# Designing a minibinder for a bacterial SH3 domain-containing protein

Target, a bacterial SH3 domain-containing protein: MKLVSGALARTTSGLNLRSEPRVTDGNIVAVLVKDALAWAVADPAGLWVKVRANGWTVDGKTLYFEADTRSGVKATVRQPAALVYEGEPDPGGWRRASLVGYVSTGYLTVVDGPA

Starting minibinder: MAAKKSSKKYSVAELLKILKEIRKFFKGNKFYGAQARRIESRLKKKKVSPLLWNVYVSNIEFMLSQIKKSQ

Computed backbone of the complex, before any changes:
Amino acid sequence: MKLVSGALARTTSGLNLRSEPRVTDGNIVAVLVKDALAWAVADPAGLWVKVRANGWTVDGKTLYFEADTRSGVKATVRQPAALVYEGEPDPGGWRRASLVGYVSTGYLTVVDGPA
Amino acid sequence: MAAKKSSKKYSVAELLKILKEIRKFFKGNKFYGAQARRIESRLKKKKVSPLLWNVYVSNIEFMLSQIKKSQ
């Protein structure tokens, strides 16, 4: 399966999510855990791919896997301003949110994509 | 920390109908249109794990929210 726009990928290690497709000290917006799932939102460019990780948060510091079948962490948020909220908090204070950024393609495997 | 409960159950048929509307709205969009095509293709072919199901439902609901914001 190929890593292209619209594909679903899984991280093979903890993986820095960056605001730019390059390594700098100040551009890590979040750290995805190993086995996190994220959508490619564009085709890869060189060694980088832009991805979107969806999840839930209560405090803007931790993004959790979708729904109650996973209570686990998907990402640790380094720059809270990078979170995009997708509506209002539920009665329990949980709010749907996403992170968008660049990751190295070398630490992704494709879960769902074209052959 | 308290467990987060799923709020809504969908059938595959319901999701496929929603995905057709998403694909129509995002025709030609390499961002959302491509994601909708991937989910649609997978759901037509085989049963998915509970984790992957939740990831798909969440992304479908996200794309619906983007349609709503544009109207």
């Amino acid at each position: 399966m190929k890593l292209v726009s619209g594909a679903l990928a899984r991280t093979t290690s903890g993986l820095n999510l960056r605001s730019e497709p390059r390594v700098t000290d100040g551009n890590i917006v979040a750290v995805l855990v190993k086995d996190a799932l994220a959508w490619a939102v564009a085709d890869p460019a060189g060694l980088w791919v832009k991805v979107r990780a969806n999840g839930w948060t209560v405090d803007g510091k931790t993004l959790y896997f979708e729904a109650d079948t996973r209570s686990g962490v998907k990402a640790t948020v380094r720059q809270p301003a990078a979170l995009v909220y997708e509506g209002e908090p539920d009665p329990g204070g949980w709010r749907r949110a996403s992170l968008v950024g660049y990751v190295s393609t070398g630490y992704l495997t494709v879960v769902d994509g074209p052959a | 920390m308290a467990a987060k409960k799923s709020s809504k159950k969908y059938s595959v048929a319901e999701l496929l109908k929603i995905l057709k509307e998403i694909r129509k709205f995002f025709k030609g969009n390499k961002f959302y249109g491509a994601q909708a095509r991937r989910i649609e293709s997978r759901l037509k072919k085989k049963k998915v794990s509970p984790l992957l199901w939740n990831v798909y439902v969440s992304n479908i609901e996200f794309m619906l929210s983007q349609i709503k914001k544009s109207q």

All structures here are computed, and each mutation's effect is inferred from a predicted interface, not measured.

## Candidate 1

Q: The starting design is the first template, the best binder so far. What happens on mutating its asparagine 54 to lysine and valine 55 to arginine?

A: The candidate is expected to be a much weaker binder. In the template's third helix, Asn54 rests against target Glu66 and Ala67, and Val55 against target Leu8 and Trp39. The mutant has no reliable pose, perhaps because long, charged side chains fit poorly here.

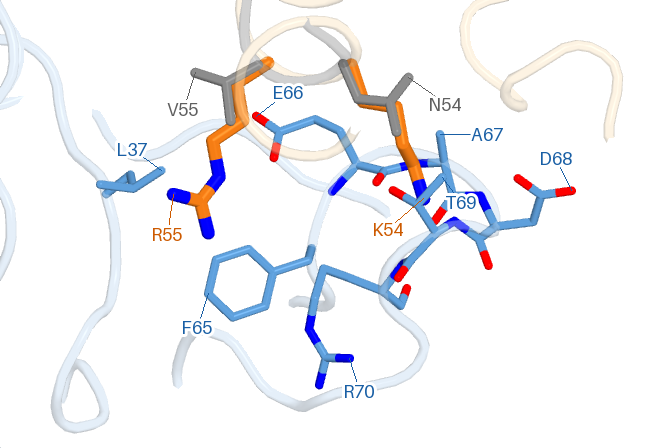
Valine 55 to arginine and asparagine 54 to lysine, overlaid on the template's pose near target Leu37, Phe65 and Glu66, with old side chains gray, new ones orange and target residues blue. The close-ups each come from a single predicted structure, whose polar contacts are dashed; the description keeps to bonds found in a majority of the models.

## Candidate 2

Q: What about lysine 30 to glutamine with asparagine 54 to tyrosine?

A: A weaker binder is expected. The binder's loop residue Lys30 makes a backbone hydrogen bond to target Ser5, which glutamine could in principle keep. Tyrosine might crowd target Glu66 and Ala67, but the pose is uncertain and the effects cannot be separated.

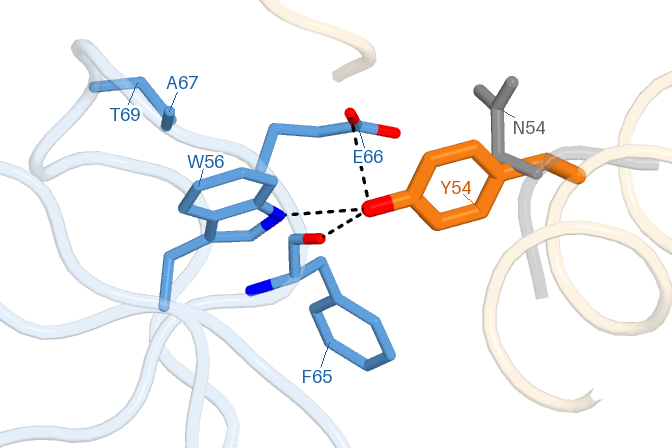
Asparagine 54 to tyrosine, near target Phe65, Glu66 and Ala67.

## Candidate 3

Q: How does arginine 38 to histidine fare?

A: It is expected to be a weaker binder. From the binder's second helix, Arg38 lies against target Gly6, Gly113 and Pro114. Histidine may lack the reach and charge for this spot.

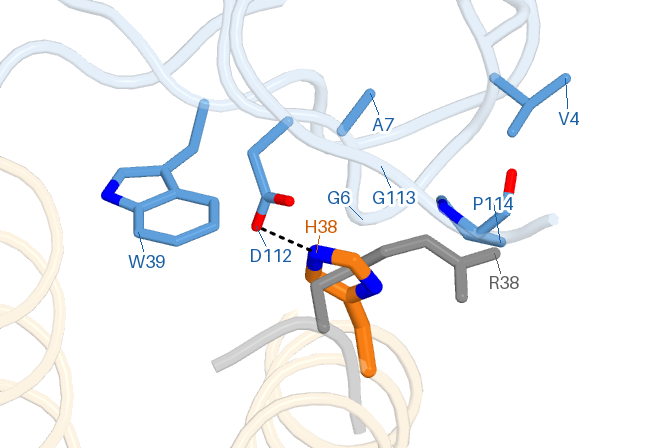
Arginine 38 to histidine, near target Gly6, Gly113 and Pro114.

## Candidate 4

Q: What follows from arginine 42 to lysine, in the second helix?

A: Predicted binding is about the same, so the template stays. Lysine keeps arginine's salt bridge to target Asp112, suggesting that either positive side chain serves.

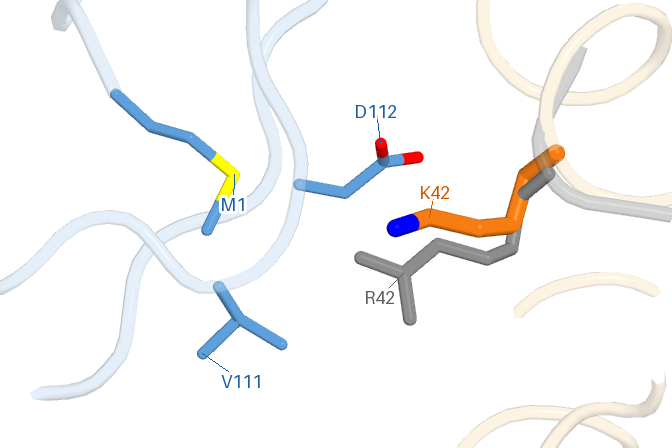
Arginine 42 to lysine, near target Asp112.

## Candidate 5

Q: What does phenylalanine 62 to threonine do?

A: The result is expected to be a weaker binder. Phe62, in the binder's third helix, lies against target Arg52 and Glu86. Threonine probably cannot cover them as the broad ring does.

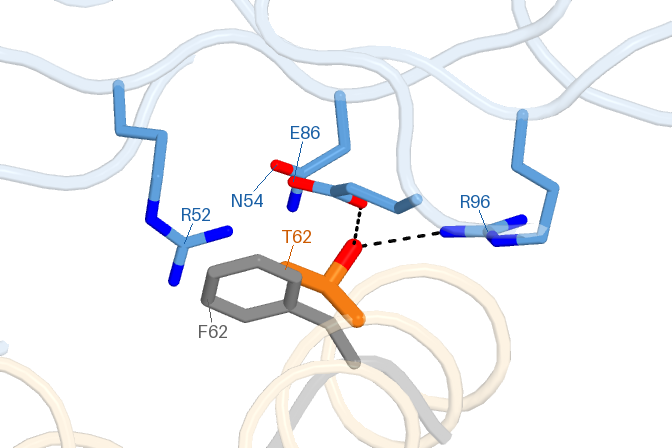
Phenylalanine 62 to threonine, near target Arg52 and Glu86.

## Candidate 6

Q: What about asparagine 54 to glutamate?

A: This is expected to be a weaker binder, with no dependable pose. Glutamate is longer than asparagine and may fit poorly beside target Ala67 and the like-charged Glu66.

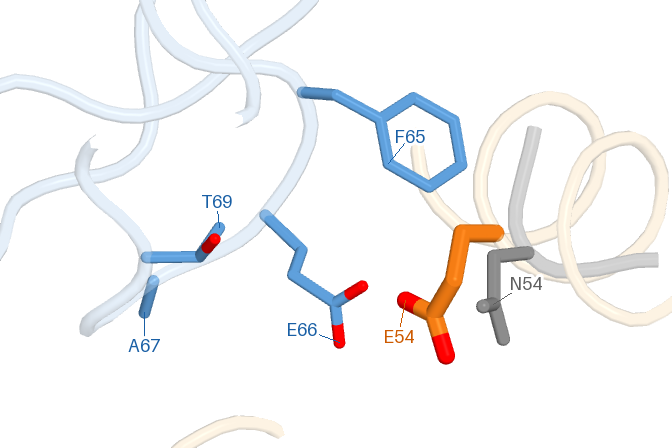
Asparagine 54 to glutamate, near target Glu66 and Ala67.

## Candidate 7

Q: And asparagine 54 to lysine alone?

A: A weaker binder is expected. Both charges fare poorly beside target Glu66, so size may matter more than charge. Candidate 1 fell further, suggesting that its Arg55 added a penalty.

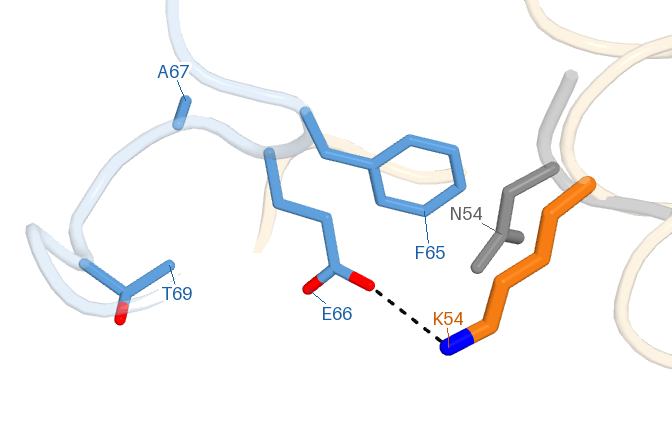
Asparagine 54 to lysine, near target Glu66 and Ala67.

## Candidate 8

Q: How does tyrosine 32 to aspartate fare?

A: It is expected to be a weaker binder. Tyr32, in the binder's second helix, only grazes target Arg52, so the contacts do not explain the loss.

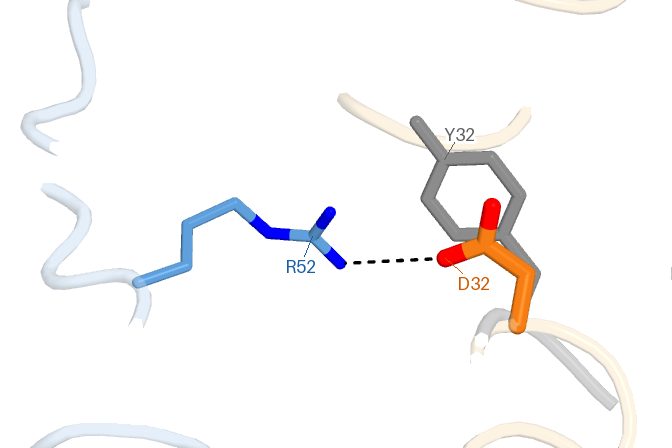
Tyrosine 32 to aspartate, near target Arg52.

## Candidate 9

Q: What follows from methionine 1 to arginine?

A: The candidate is expected to bind about as well as the template, which stays. Neither side chain holds a lasting target contact from the binder's tip. Elsewhere, binder Gln66 and Lys69 engage target Glu86, with no net benefit.

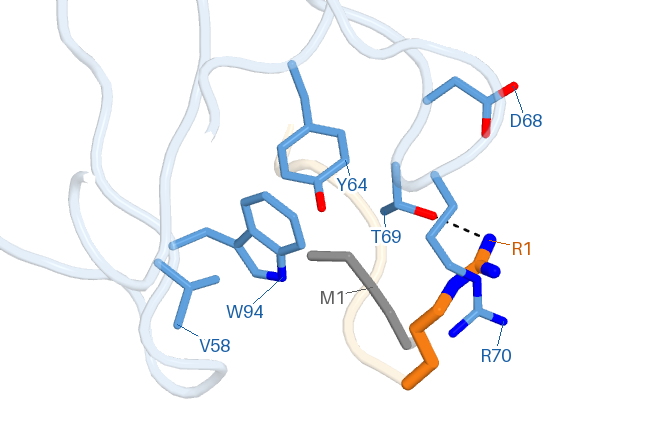
Methionine 1 to arginine, with target Tyr64, Asp68 and Trp94.

## Candidate 10

Q: What about valine 55 to leucine with phenylalanine 62 to alanine?

A: A much weaker binder is expected. Leucine may fit target Leu8 and Trp39 less neatly than valine, while alanine removes the ring covering target Arg52 and Glu86. Each mutation's share is unknown.

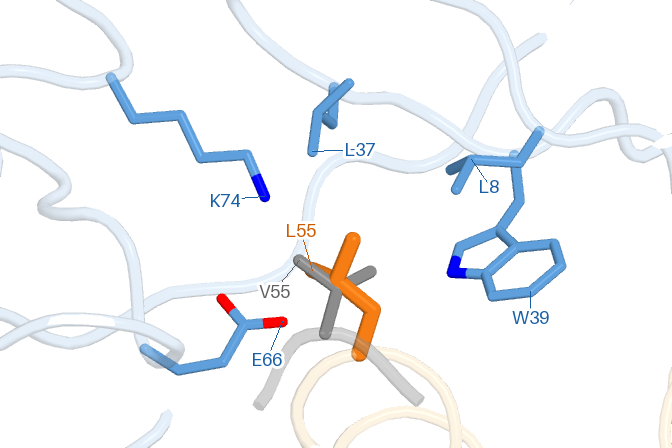
Valine 55 to leucine, near target Leu8, Leu37 and Trp39.

## Candidate 11

Q: What does valine 55 to asparagine do?

A: This is expected to be a weaker binder. Asparagine is near valine in size but polar, which likely suits the hydrophobic target Leu8 and Trp39 poorly.

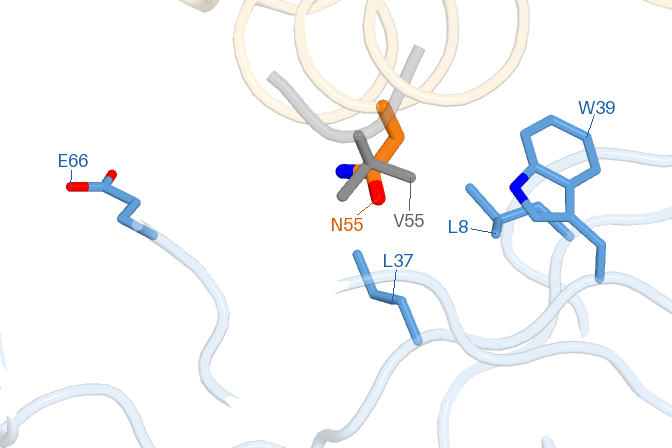
Valine 55 to asparagine, near target Leu8 and Trp39.

## Candidate 12

Q: How does phenylalanine 31 to tryptophan fare?

A: It is expected to be a weaker binder. Phe31, in the binder's second helix, touches target Val41. The mutant cannot be placed with confidence; its larger ring may not fit.

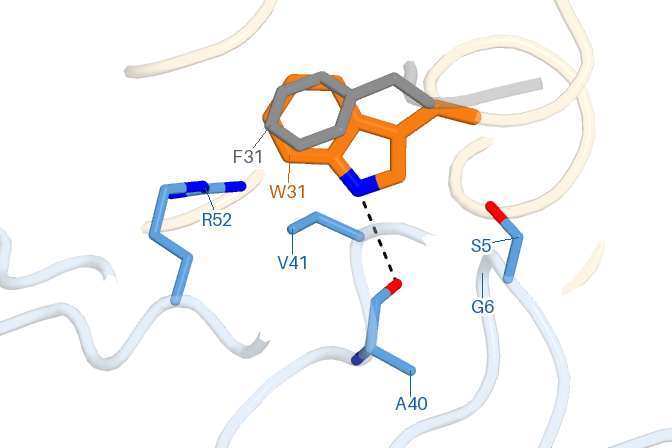
Phenylalanine 31 to tryptophan, near target Val41 and Arg52.

## Candidate 13

Q: What follows from glutamine 35 to glutamate?

A: The candidate is expected to be a much weaker binder. Binder Gln35 sits against target Gly6 and Trp39 and hydrogen-bonds to target Arg52. Glutamate could pair with that arginine, but partly burying its charge probably costs more than it gains.

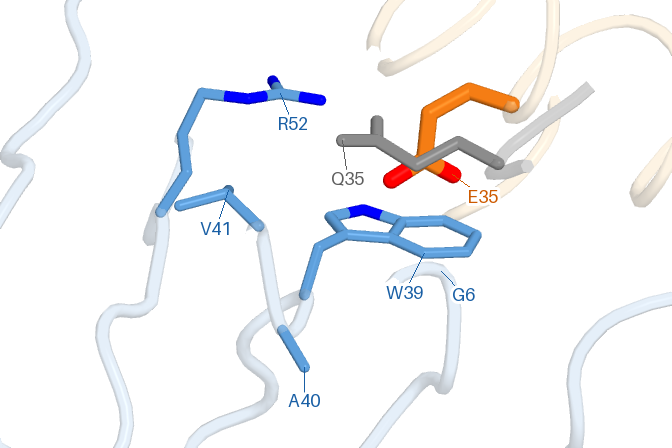
Glutamine 35 to glutamate, near target Gly6, Trp39 and Arg52.

## Candidate 14

Q: What about phenylalanine 31 to lysine with asparagine 59 to glutamine?

A: A much weaker binder is expected. Binder Asn59 touches target Trp39 and hydrogen-bonds to target Arg52 and Asn54, a geometry that longer glutamine may spoil. Lys31 could also be repelled by target Arg52. Either or both may be responsible.

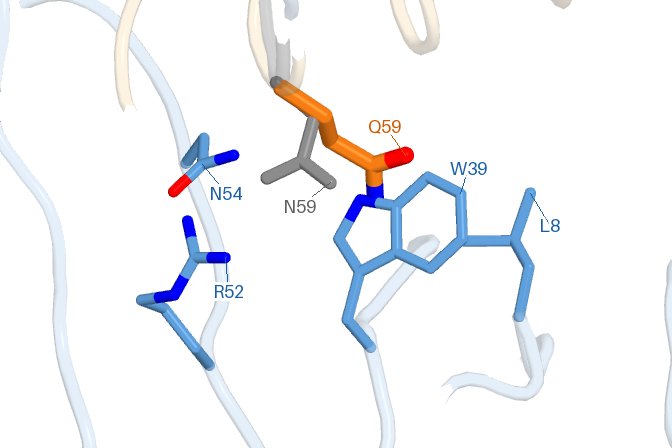
Asparagine 59 to glutamine, overlaid on the template's pose near target Trp39, Arg52 and Asn54.

## Candidate 15

Q: How do lysine 4 to arginine and arginine 38 to phenylalanine fare together?

A: The combination is expected to be a weaker binder. Binder Lys4 leans on target Trp94, and its mutation is conservative. Phenylalanine, like histidine, may lack arginine's reach toward target Gly113 and Pro114, though neither mutation is isolated.

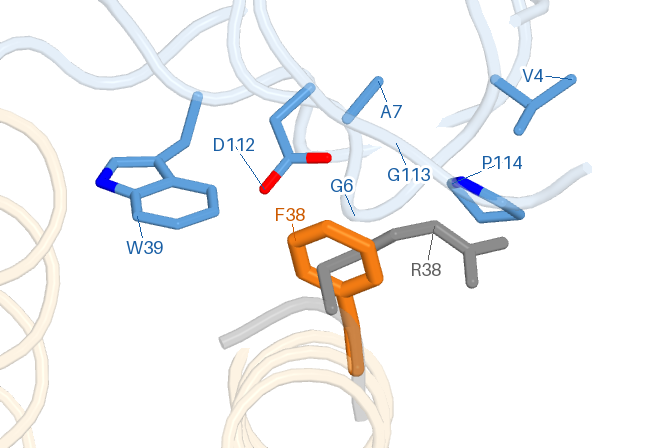
Arginine 38 to phenylalanine, near target Gly6, Gly113 and Pro114.

## Candidate 16

Q: What does tyrosine 56 to arginine do?

A: It is expected to be a weaker binder. Binder Tyr56 both rests on target Trp39 and hydrogen-bonds to target Asp112. Arginine complements the aspartate but probably cannot replace the ring's packing.

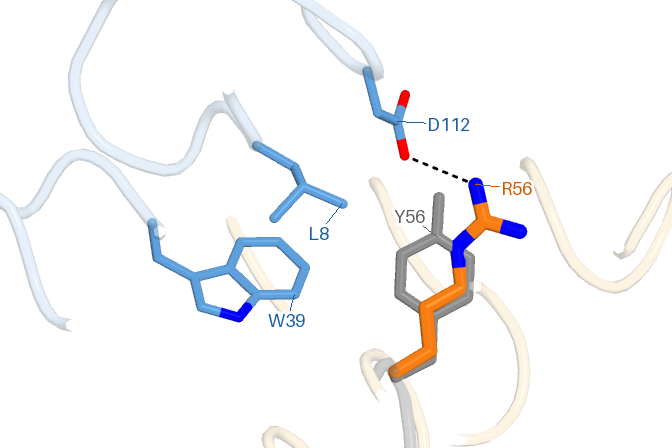
Tyrosine 56 to arginine, near target Trp39 and Asp112.

## Candidate 17

Q: What about phenylalanine 31 to glutamate with serine 58 to glutamine?

A: This is expected to be a stronger binder and becomes the template. Binder Glu31 keeps the contact with target Val41 and adds a salt bridge to target Arg52. In the third helix, Ser58 touched target Glu66 and hydrogen-bonded to target Arg96; Gln58 instead bonds to the backbone of target Phe65. Either mutation could account for the gain.

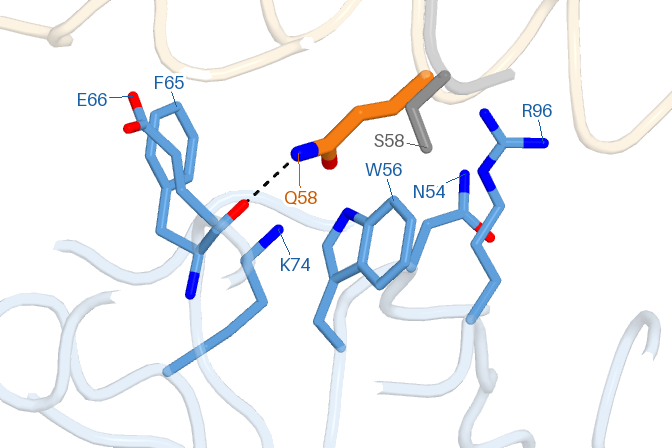
Serine 58 to glutamine, near target Phe65, Glu66 and Arg96.

## Candidate 18

Q: On this template, what follows from lysine 4 to phenylalanine?

A: A stronger binder is expected, and the mutation is carried forward. Here neither side chain in the binder's opening loop touches the target consistently, so the contacts leave the gain unexplained.

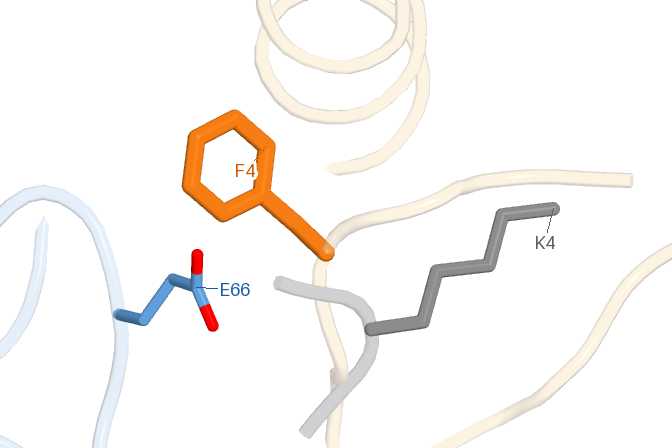
Lysine 4 to phenylalanine, with target Glu66.

## Candidate 19

Q: How does glutamine 58 to tyrosine fare?

A: It is expected to be a stronger binder and becomes the template. Giving up glutamine's bond to target Phe65, tyrosine nestles against target Asn54, Gly55, Trp56 and Arg96 and hydrogen-bonds to the backbones of target Gly55 and Ala97. Its ring and hydroxyl likely fill space that smaller side chains left open. Binder Phe4 now also touches target Phe65.

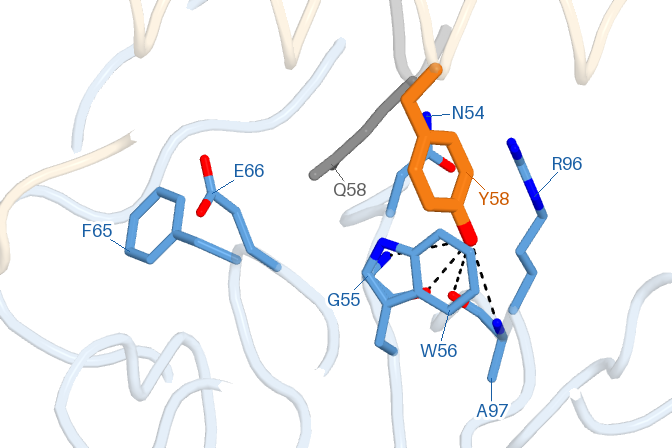
Glutamine 58 to tyrosine, near target Gly55, Trp56, Arg96 and Ala97.

## The final design

Candidate 19 is the best overall: MAAFKSSKKYSVAELLKILKEIRKFFKGNKEYGAQARRIESRLKKKKVSPLLWNVYVYNIEFMLSQIKKSQ

Carrying Phe4, Glu31 and Tyr58, it has a confidently modelled interface and is expected to be a much stronger binder than the starting design.

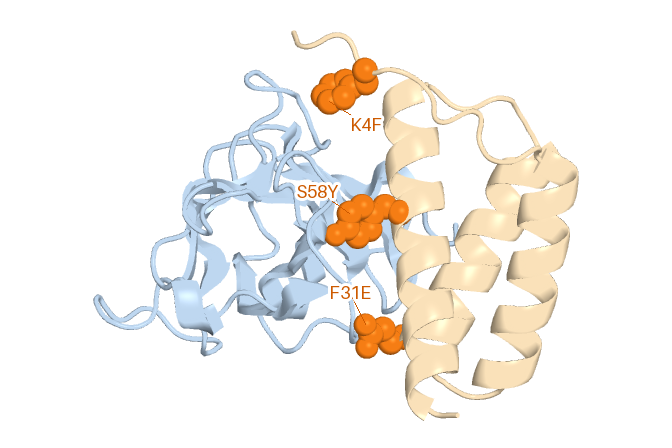
The final complex, target pale blue and binder pale orange, with side chains that differ from the start as orange spheres.

## What this target wants from a binder

The predictions favor surrounding target Trp39 with uncharged binder residues: compact, hydrophobic Val55, aromatic Tyr56, the amides Gln35 and Asn59, and the untested Ile39. They also favor binder rings at 58, where tyrosine reaches the target's backbone, and at 62, over target Arg52 and Glu86. Binder Phe4 is preferred to lysine, for uncertain reasons.

Around this core, the modelled salt bridges pair binder Glu31 with target Arg52, binder Arg38 with target Asp112, binder Glu61 with target Arg96, and binder Lys69 with target Glu86.

On the binder, the predictions argue against larger side chains at 54, polar ones at 55, charges at 35 or 56, rings at 38, tryptophan at 31, aspartate at 32 and small residues at 62. A nearby opposite charge on the target does not appear to make up for lost fit.